# Stepwise replacements in a minibinder for PTS lactose/cellobiose transporter subunit IIA

Target: MAINFEEISFGIVAMSGEARGLMMEAVQKSKMKLFDEANDLIRQSEDKLIEAEKKHMDAVVEEAQGIKHEFSILFVHAEDQLLTTQTLLLVAREFIELYKRIE

Starting binder: SDEERNARVKELMAEYEEFIRAALKNGNTELVLRLLTFYSHLVEFLGTDDDRKEFAAFEEKTMKKL

Co-folded model of the target and the binder:
């Protein structure tokens, strides 16, 4: 069964966007000192990123086995969306921790 | 649960190492470097301290083979 890079790419972009939304909501909850809700939103974001990573692995398995695929700018875009969103998660966690420490 | 998530992370770590070893065998240096980037992000955003140490050792070994 051939890998559908376009479908995978759109899926990764969508899941990354969902994760970013959850992260931003978590930061807003921490501003209001609602840390249990913030932590739950972070966990939801993490789960979405794991889903995106599993989808990404489906695309790279053939490449790792030496199978060549046409260049896809959409796939490169999706990979960068995933990586930058993972970095954003780390930043979001730092903001939540900061809000715990200020009064 | 945290236990389930940690198990999923360990599964992904194993998959990255398998794919990186395959890419090394095939001489696909670009893929090795790209997958090392994804692996490092995984352990940074979801990994434990032990996972990050495991990645660091794997990365060091892998870079010597490039």
């Amino acid at each position: 069964m051939a890998i559908n890079f376009e479908e995978i790419s759109f899926g990764i972009v969508a899941m990354s966007g969902e994760a970013r939304g959850l992260m931003m909501e978590a930061v807003q909850k921490s501003k209001m000192k609602l840390f249990d809700e913030a932590n739950d939103l972070i966990r939801q974001s993490e789960d979405k990123l794991i889903e995106a990573e599993k989808k990404h692995m489906d695309a790279v398995v053939e490449e790792a086995q030496g199978i060549k695929h046409e260049f896809s700018i959409l796939f490169v875009h999706a990979e960068d969306q995933l990586l930058t969103t993972q970095t954003l998660l780390l930043v979001a966690r730092e903001f939540i921790e900061l809000y715990k420490r200020i009064e | 649960s945290d236990e389930e998530r940690n198990a999923r992370v360990k599964e992904l770590m194993a998959e990255y190492e398998e794919f990186i070893r395959a890419a090394l065998k095939n001489g696909n240096t670009e893929l090795v470097l790209r997958l090392l980037t994804f692996y490092s992000h995984l352990v940074e955003f979801l990994g434990t301290d032990d996972d990050r140490k495991e990645f660091a050792a794997f990365e060091e070994k892998t870079m010597k083979k490039l």

All structures here are predicted, and every binding outcome is computed from them rather than measured.

## Step 1

What follows from lysine in place of Arg5, isoleucine in place of Val9 and glycine in place of Glu18, all in the binder's first helix?

The set is computed to be neutral, so the starting design remains the parent, the best design so far. Lys5 keeps the salt bridge to target Glu46 but loses arginine's packing, while Ile9 gains contact with target Ile50, perhaps compensating. Position 18 has no steady contact either way.

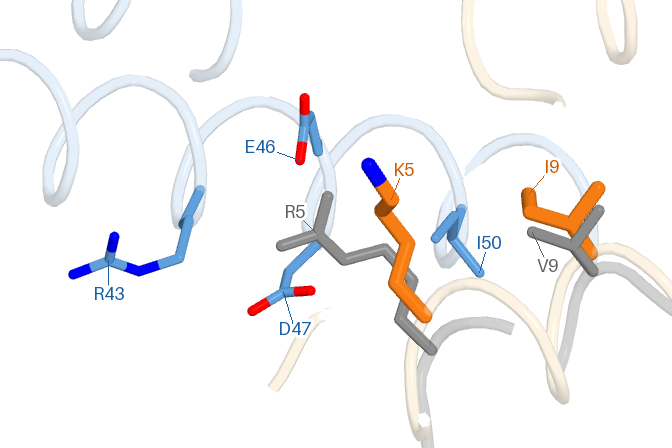
Lysine in place of Arg5 and isoleucine in place of Val9 near target Glu46 and Ile50, with old side chains gray, new ones orange and target residues blue. The close-ups each come from a single predicted structure, whose polar contacts are dashed; some don't hold up in repeat predictions, and the text doesn't count them.

## Step 2

How does the binder fare with valine in place of Arg5, aspartate in place of Tyr16 and alanine in place of Leu35?

This combination is computed to be strongly unfavorable, with no reliable binding pose. In the parent, Tyr16 hydrogen-bonds to target Glu53 and rests against Met57, while second-helix Leu35 covers target Val60. Lost bulk and an acid facing Glu53 are plausible causes, though neither is tested alone.

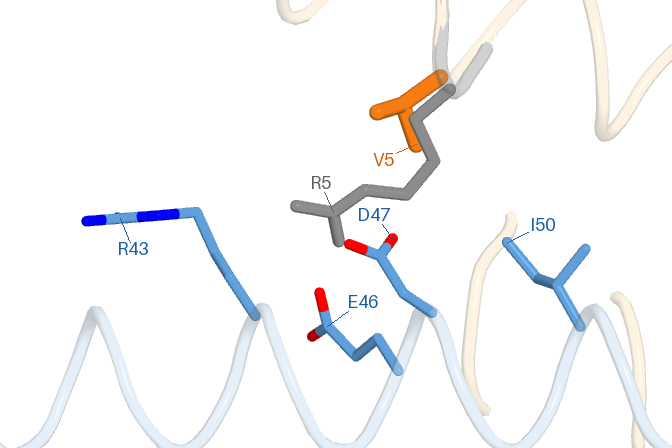
Valine in place of Arg5, overlaid on the parent's pose near target Glu46 and Ile50.

## Step 3

What does leucine in place of Arg5 do by itself?

The computed effect is negligible, and the parent stays. Leucine still packs against target Glu46 and Ile50. It gives up the salt bridge but also removes a positive charge near target Arg43 and Arg93, so the effects may cancel.

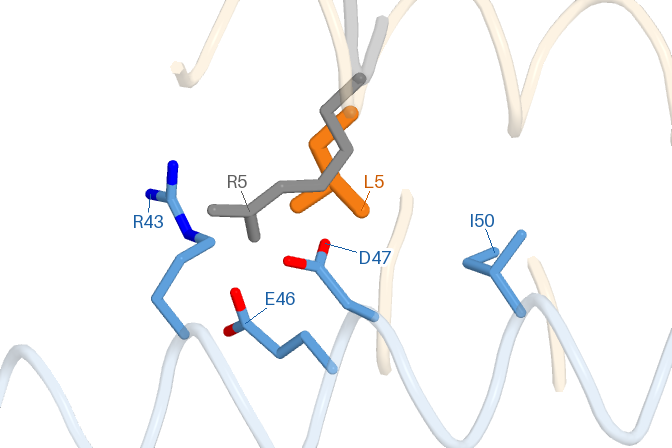
Leucine in place of Arg5, beside target Arg43, Glu46 and Ile50.

## Step 4

What comes of lysine in place of Arg5, alanine in place of Glu15 and arginine in place of His41?

Together they are computed to be unfavorable. First-helix Ala15 touches target Met57 but cannot keep glutamate's salt bridge to Lys54. In the second helix, Arg41 trades a hydrogen bond to target Gln86 for bonds to Thr87 and the Leu83 backbone, and binder Thr37 loses contact with Leu83. The longer arginine may disturb that packing.

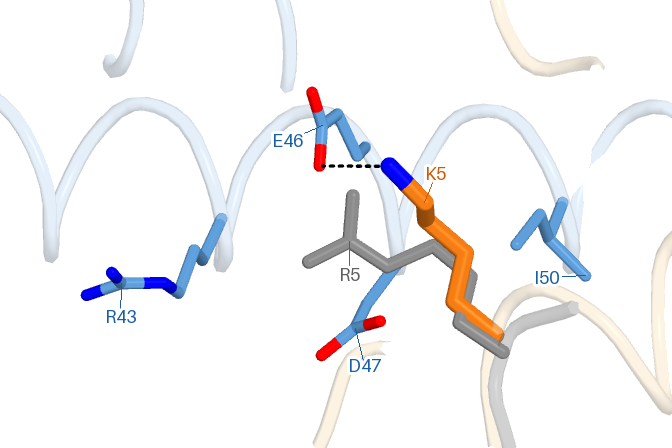
Lysine in place of Arg5, near target Glu46 and Ile50.

## Step 5

What is the effect of leucine in place of Phe38, in the second helix?

This single replacement is computed to be highly unfavorable, leaving no dependable pose. The parent's ring lies against target His56, Glu79, Leu82 and Leu83. Leucine is also hydrophobic, so the site probably needs a flat shape that a branched chain cannot supply.

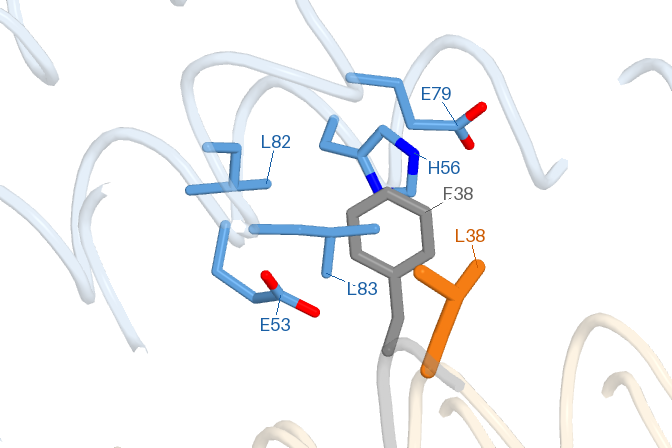
Leucine in place of Phe38, among target His56, Glu79, Leu82 and Leu83.

## Step 6

Where do lysine in place of Arg5, glycine in place of Glu15 and aspartate in place of Asn28 lead?

The trio is computed to be favorable and becomes the parent. Lys5 keeps both the salt bridge to target Glu46 and the packing on Ile50. Gly15 loses the bridge to target Lys54 and only grazes Met57, while loop residue 28 remains at the fringe of target Glu63. These contacts do not explain the gain.

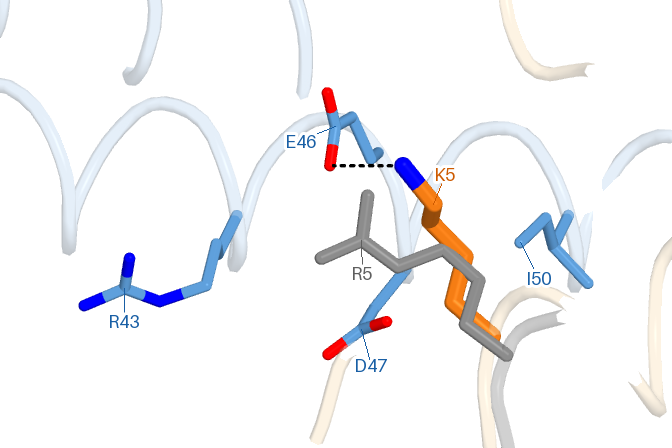
Lysine in place of Arg5, with target Arg43, Glu46, Asp47 and Ile50.

## Step 7

What happens with isoleucine in place of Val9, alanine in place of Glu30 and lysine in place of Glu59?

The computed outcome is essentially unchanged, so none is kept. Ile9 reaches target Ile50 more fully, and second-helix Ala30 removes a negative charge near target Glu63, but binder Leu12 loses touch with target Met57. Position 59, in the third helix, has no steady target contact.

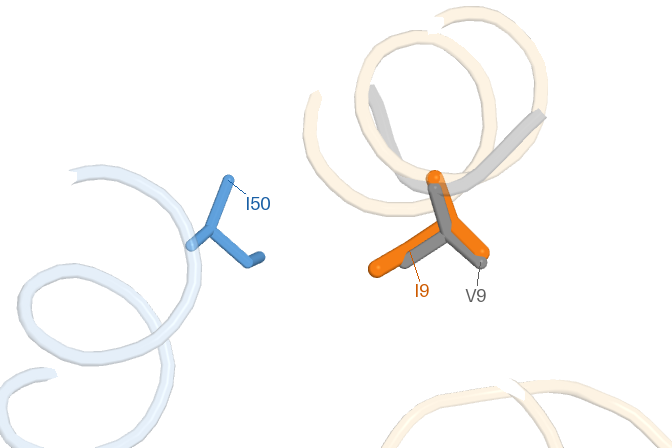
Isoleucine in place of Val9, next to target Ile50.

## Step 8

How does tryptophan in place of Leu46, at the end of the second helix, affect the complex?

It is computed to be very unfavorable, and no convincing pose emerges. The binder's leucine sits against target Glu46, where the much larger indole ring probably lacks room.

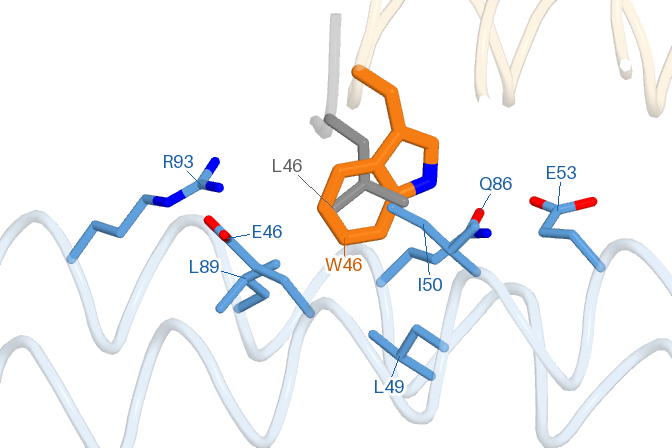
Tryptophan in place of Leu46, near target Glu46, Leu49 and Ile50.

## Step 9

What results from tryptophan in place of both Ala22 and Phe38, with tyrosine in place of His41?

An unfavorable change is computed. First-helix Trp22 reaches target Gln65, but Trp38 loses target Leu83, and Tyr41 drops a hydrogen bond to that leucine's backbone. Binder Leu12, Tyr16 and Phe19 also lose some packing, suggesting that the larger rings collectively shift the fit.

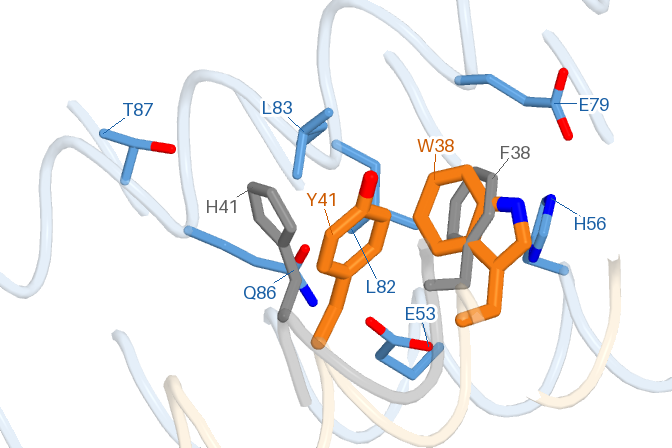
Tryptophan in place of Phe38 and tyrosine in place of His41, near target His56, Glu79 and Leu83.

## Step 10

What does serine in place of Phe19, in the first helix, bring?

The replacement is computed to be favorable and is carried forward. Phenylalanine covers target Met57, Val60, Val61 and Ala64, which serine only brushes. However, binder Tyr16 and Leu35 now pack against target Val60, and binder Ala22 against Ala64. Removing the ring may let these neighbors settle closer.

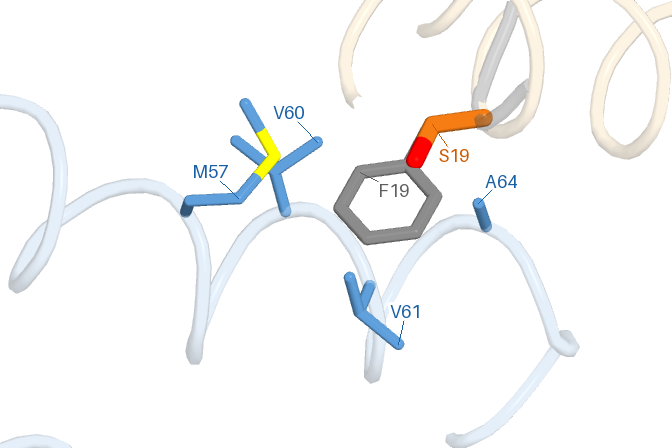
Serine in place of Phe19, facing target Met57, Val60, Val61 and Ala64.

## Step 11

How do asparagine in place of Leu12, alanine in place of Ser19 and phenylalanine in place of His41 work out?

They are computed to be markedly unfavorable. First-helix Asn12 hydrogen-bonds to the backbone of target Ile50 but gives up leucine's packing on Glu53 and Lys54. Ala19 only skims target Ala64, and Phe41 adds contact with target Gln86. Lost nonpolar cover at position 12 is a plausible cause, but is not isolated.

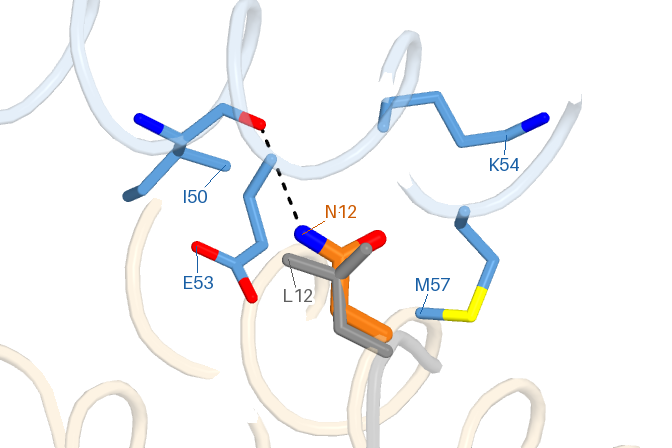
Asparagine in place of Leu12, near target Ile50, Glu53, Lys54 and Met57.

## Step 12

What does isoleucine in place of Val9 achieve alone?

It is computed to make little difference, and valine stays. The extra carbon improves contact with target Ile50, but apparently adds too little to matter.

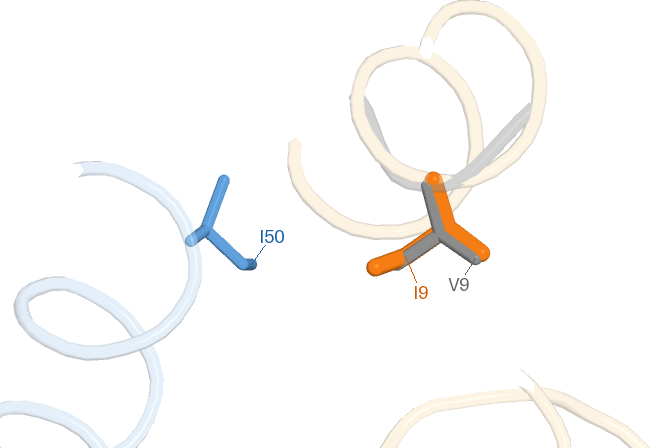
Isoleucine in place of Val9, beside target Ile50.

## Step 13

What follows from lysine in place of Leu31, asparagine in place of Arg34 and threonine in place of Leu46?

These second-helix replacements are computed to be neutral, and the parent stands. Asn34 forfeits salt bridges to target Glu63 and Glu79, while Lys31 turns a packing contact with Glu63 into a salt bridge. Compact Thr46 hydrogen-bonds to target Glu46 and touches Ile50. Gains and losses seem to balance.

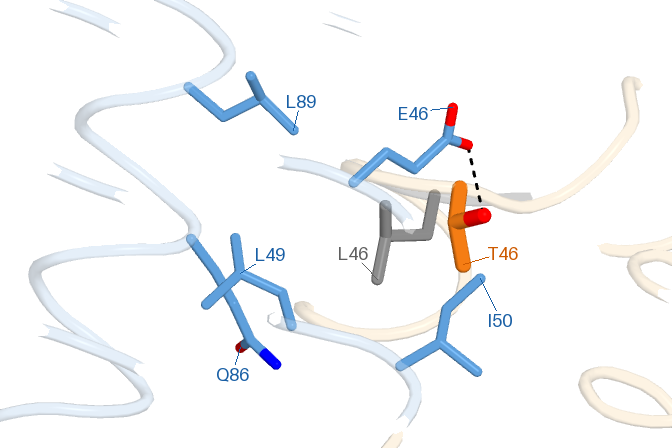
Threonine in place of Leu46, near target Glu46, Leu49 and Ile50.

## Step 14

What happens with tryptophan in place of Ala22, lysine in place of Leu42 and histidine in place of Phe45?

The computed result is severely unfavorable, without a trustworthy pose. In the parent, Ala22 fits against target Ala64, while in the second helix Leu42 meets target Glu53 and Phe45 covers Gln86, Thr87 and Leu90. Crowding at position 22 or added polarity at the other sites could be responsible.

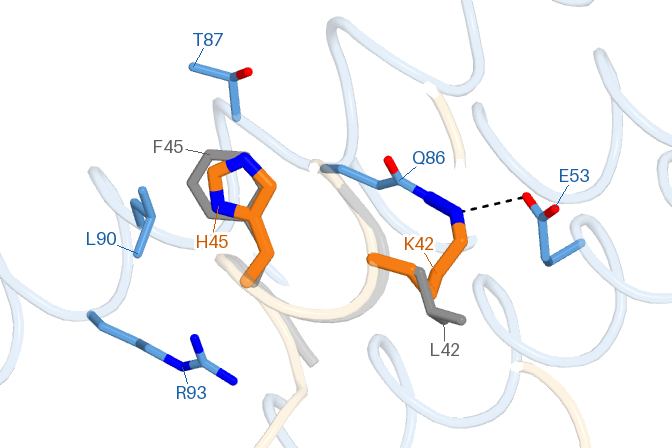
Histidine in place of Phe45 and lysine in place of Leu42, near target Glu53, Gln86 and Leu90.

## Step 15

What is the effect of aspartate in place of Asn6?

No appreciable change is computed, so asparagine stays. Neither side chain at this first-helix position makes steady contact with the target.

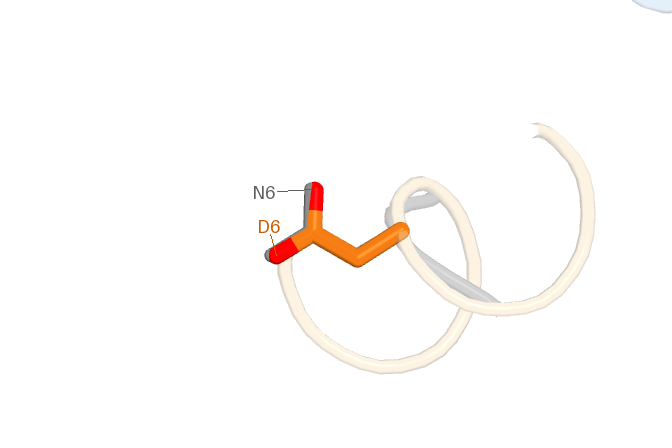
Aspartate in place of Asn6, with no target residue close enough to draw.

## Step 16

How does the binder respond to histidine in place of Phe38, alanine in place of Val43 and lysine in place of Ala57?

The combination is computed to be favorable and is kept. His38 retains target His56, Glu79 and Leu83 but loses Leu82, and binder Tyr16 gains packing on His56. Histidine keeps the flatness leucine lacks, and its polarity may suit this partly polar site. Binder positions 43 and 57, in the second and third helices, have no steady target contact, yet may share the credit.

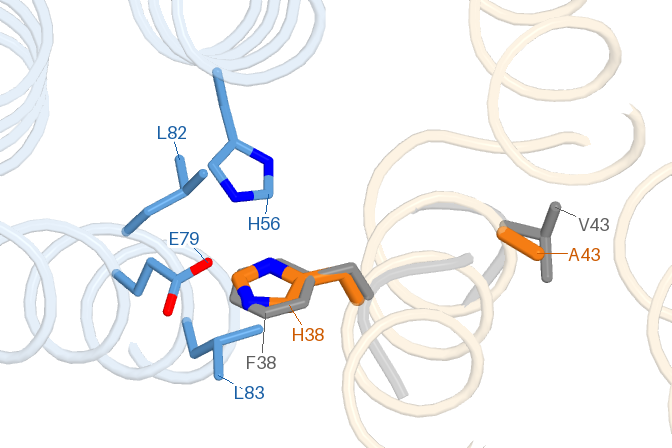
Histidine in place of Phe38 and alanine in place of Val43, with target His56, Glu79, Leu82 and Leu83.

## What the predictions favor

The best design combines steps 6, 10 and 16. It is computed to be far more favorable than the start, with a confidently predicted interface.

Final binder: SDEEKNARVKELMAGYEESIRAALKNGDTELVLRLLTHYSHLAEFLGTDDDRKEFAKFEEKTMKKL

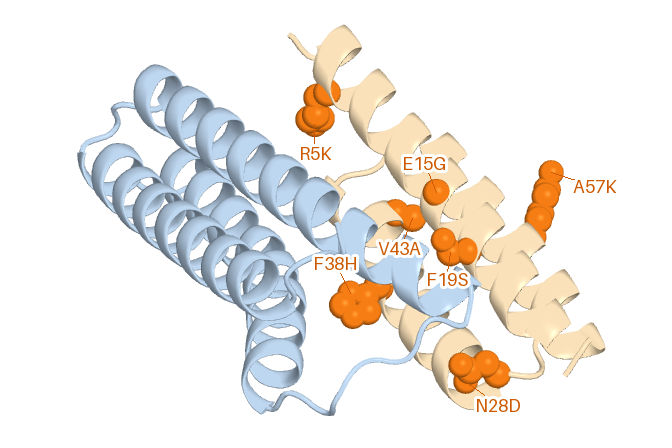
The final complex, with the target pale blue, the binder pale orange and side chains that differ from the start as orange spheres.

In the binder's first helix, the predictions favor Leu12 and Tyr16 against target Glu53 and Met57, with small residues at 19 and 22 near target Val60 and Ala64. In the second, they favor a modestly sized flat ring at 38, nonpolar Leu35, Leu42 and Phe45, and leucine or something compact at 46. Lys5 and Arg34 pair with target glutamates, although these salt bridges appear exchangeable for other contacts.

The clearest replacements to avoid are leucine at 38 and tryptophan at 46. Polar residues at 12, 42 or 45, aspartate at 16, tryptophan at 22 and larger side chains at 41 also warrant caution, though they appear only in unfavorable combinations and are never tested alone.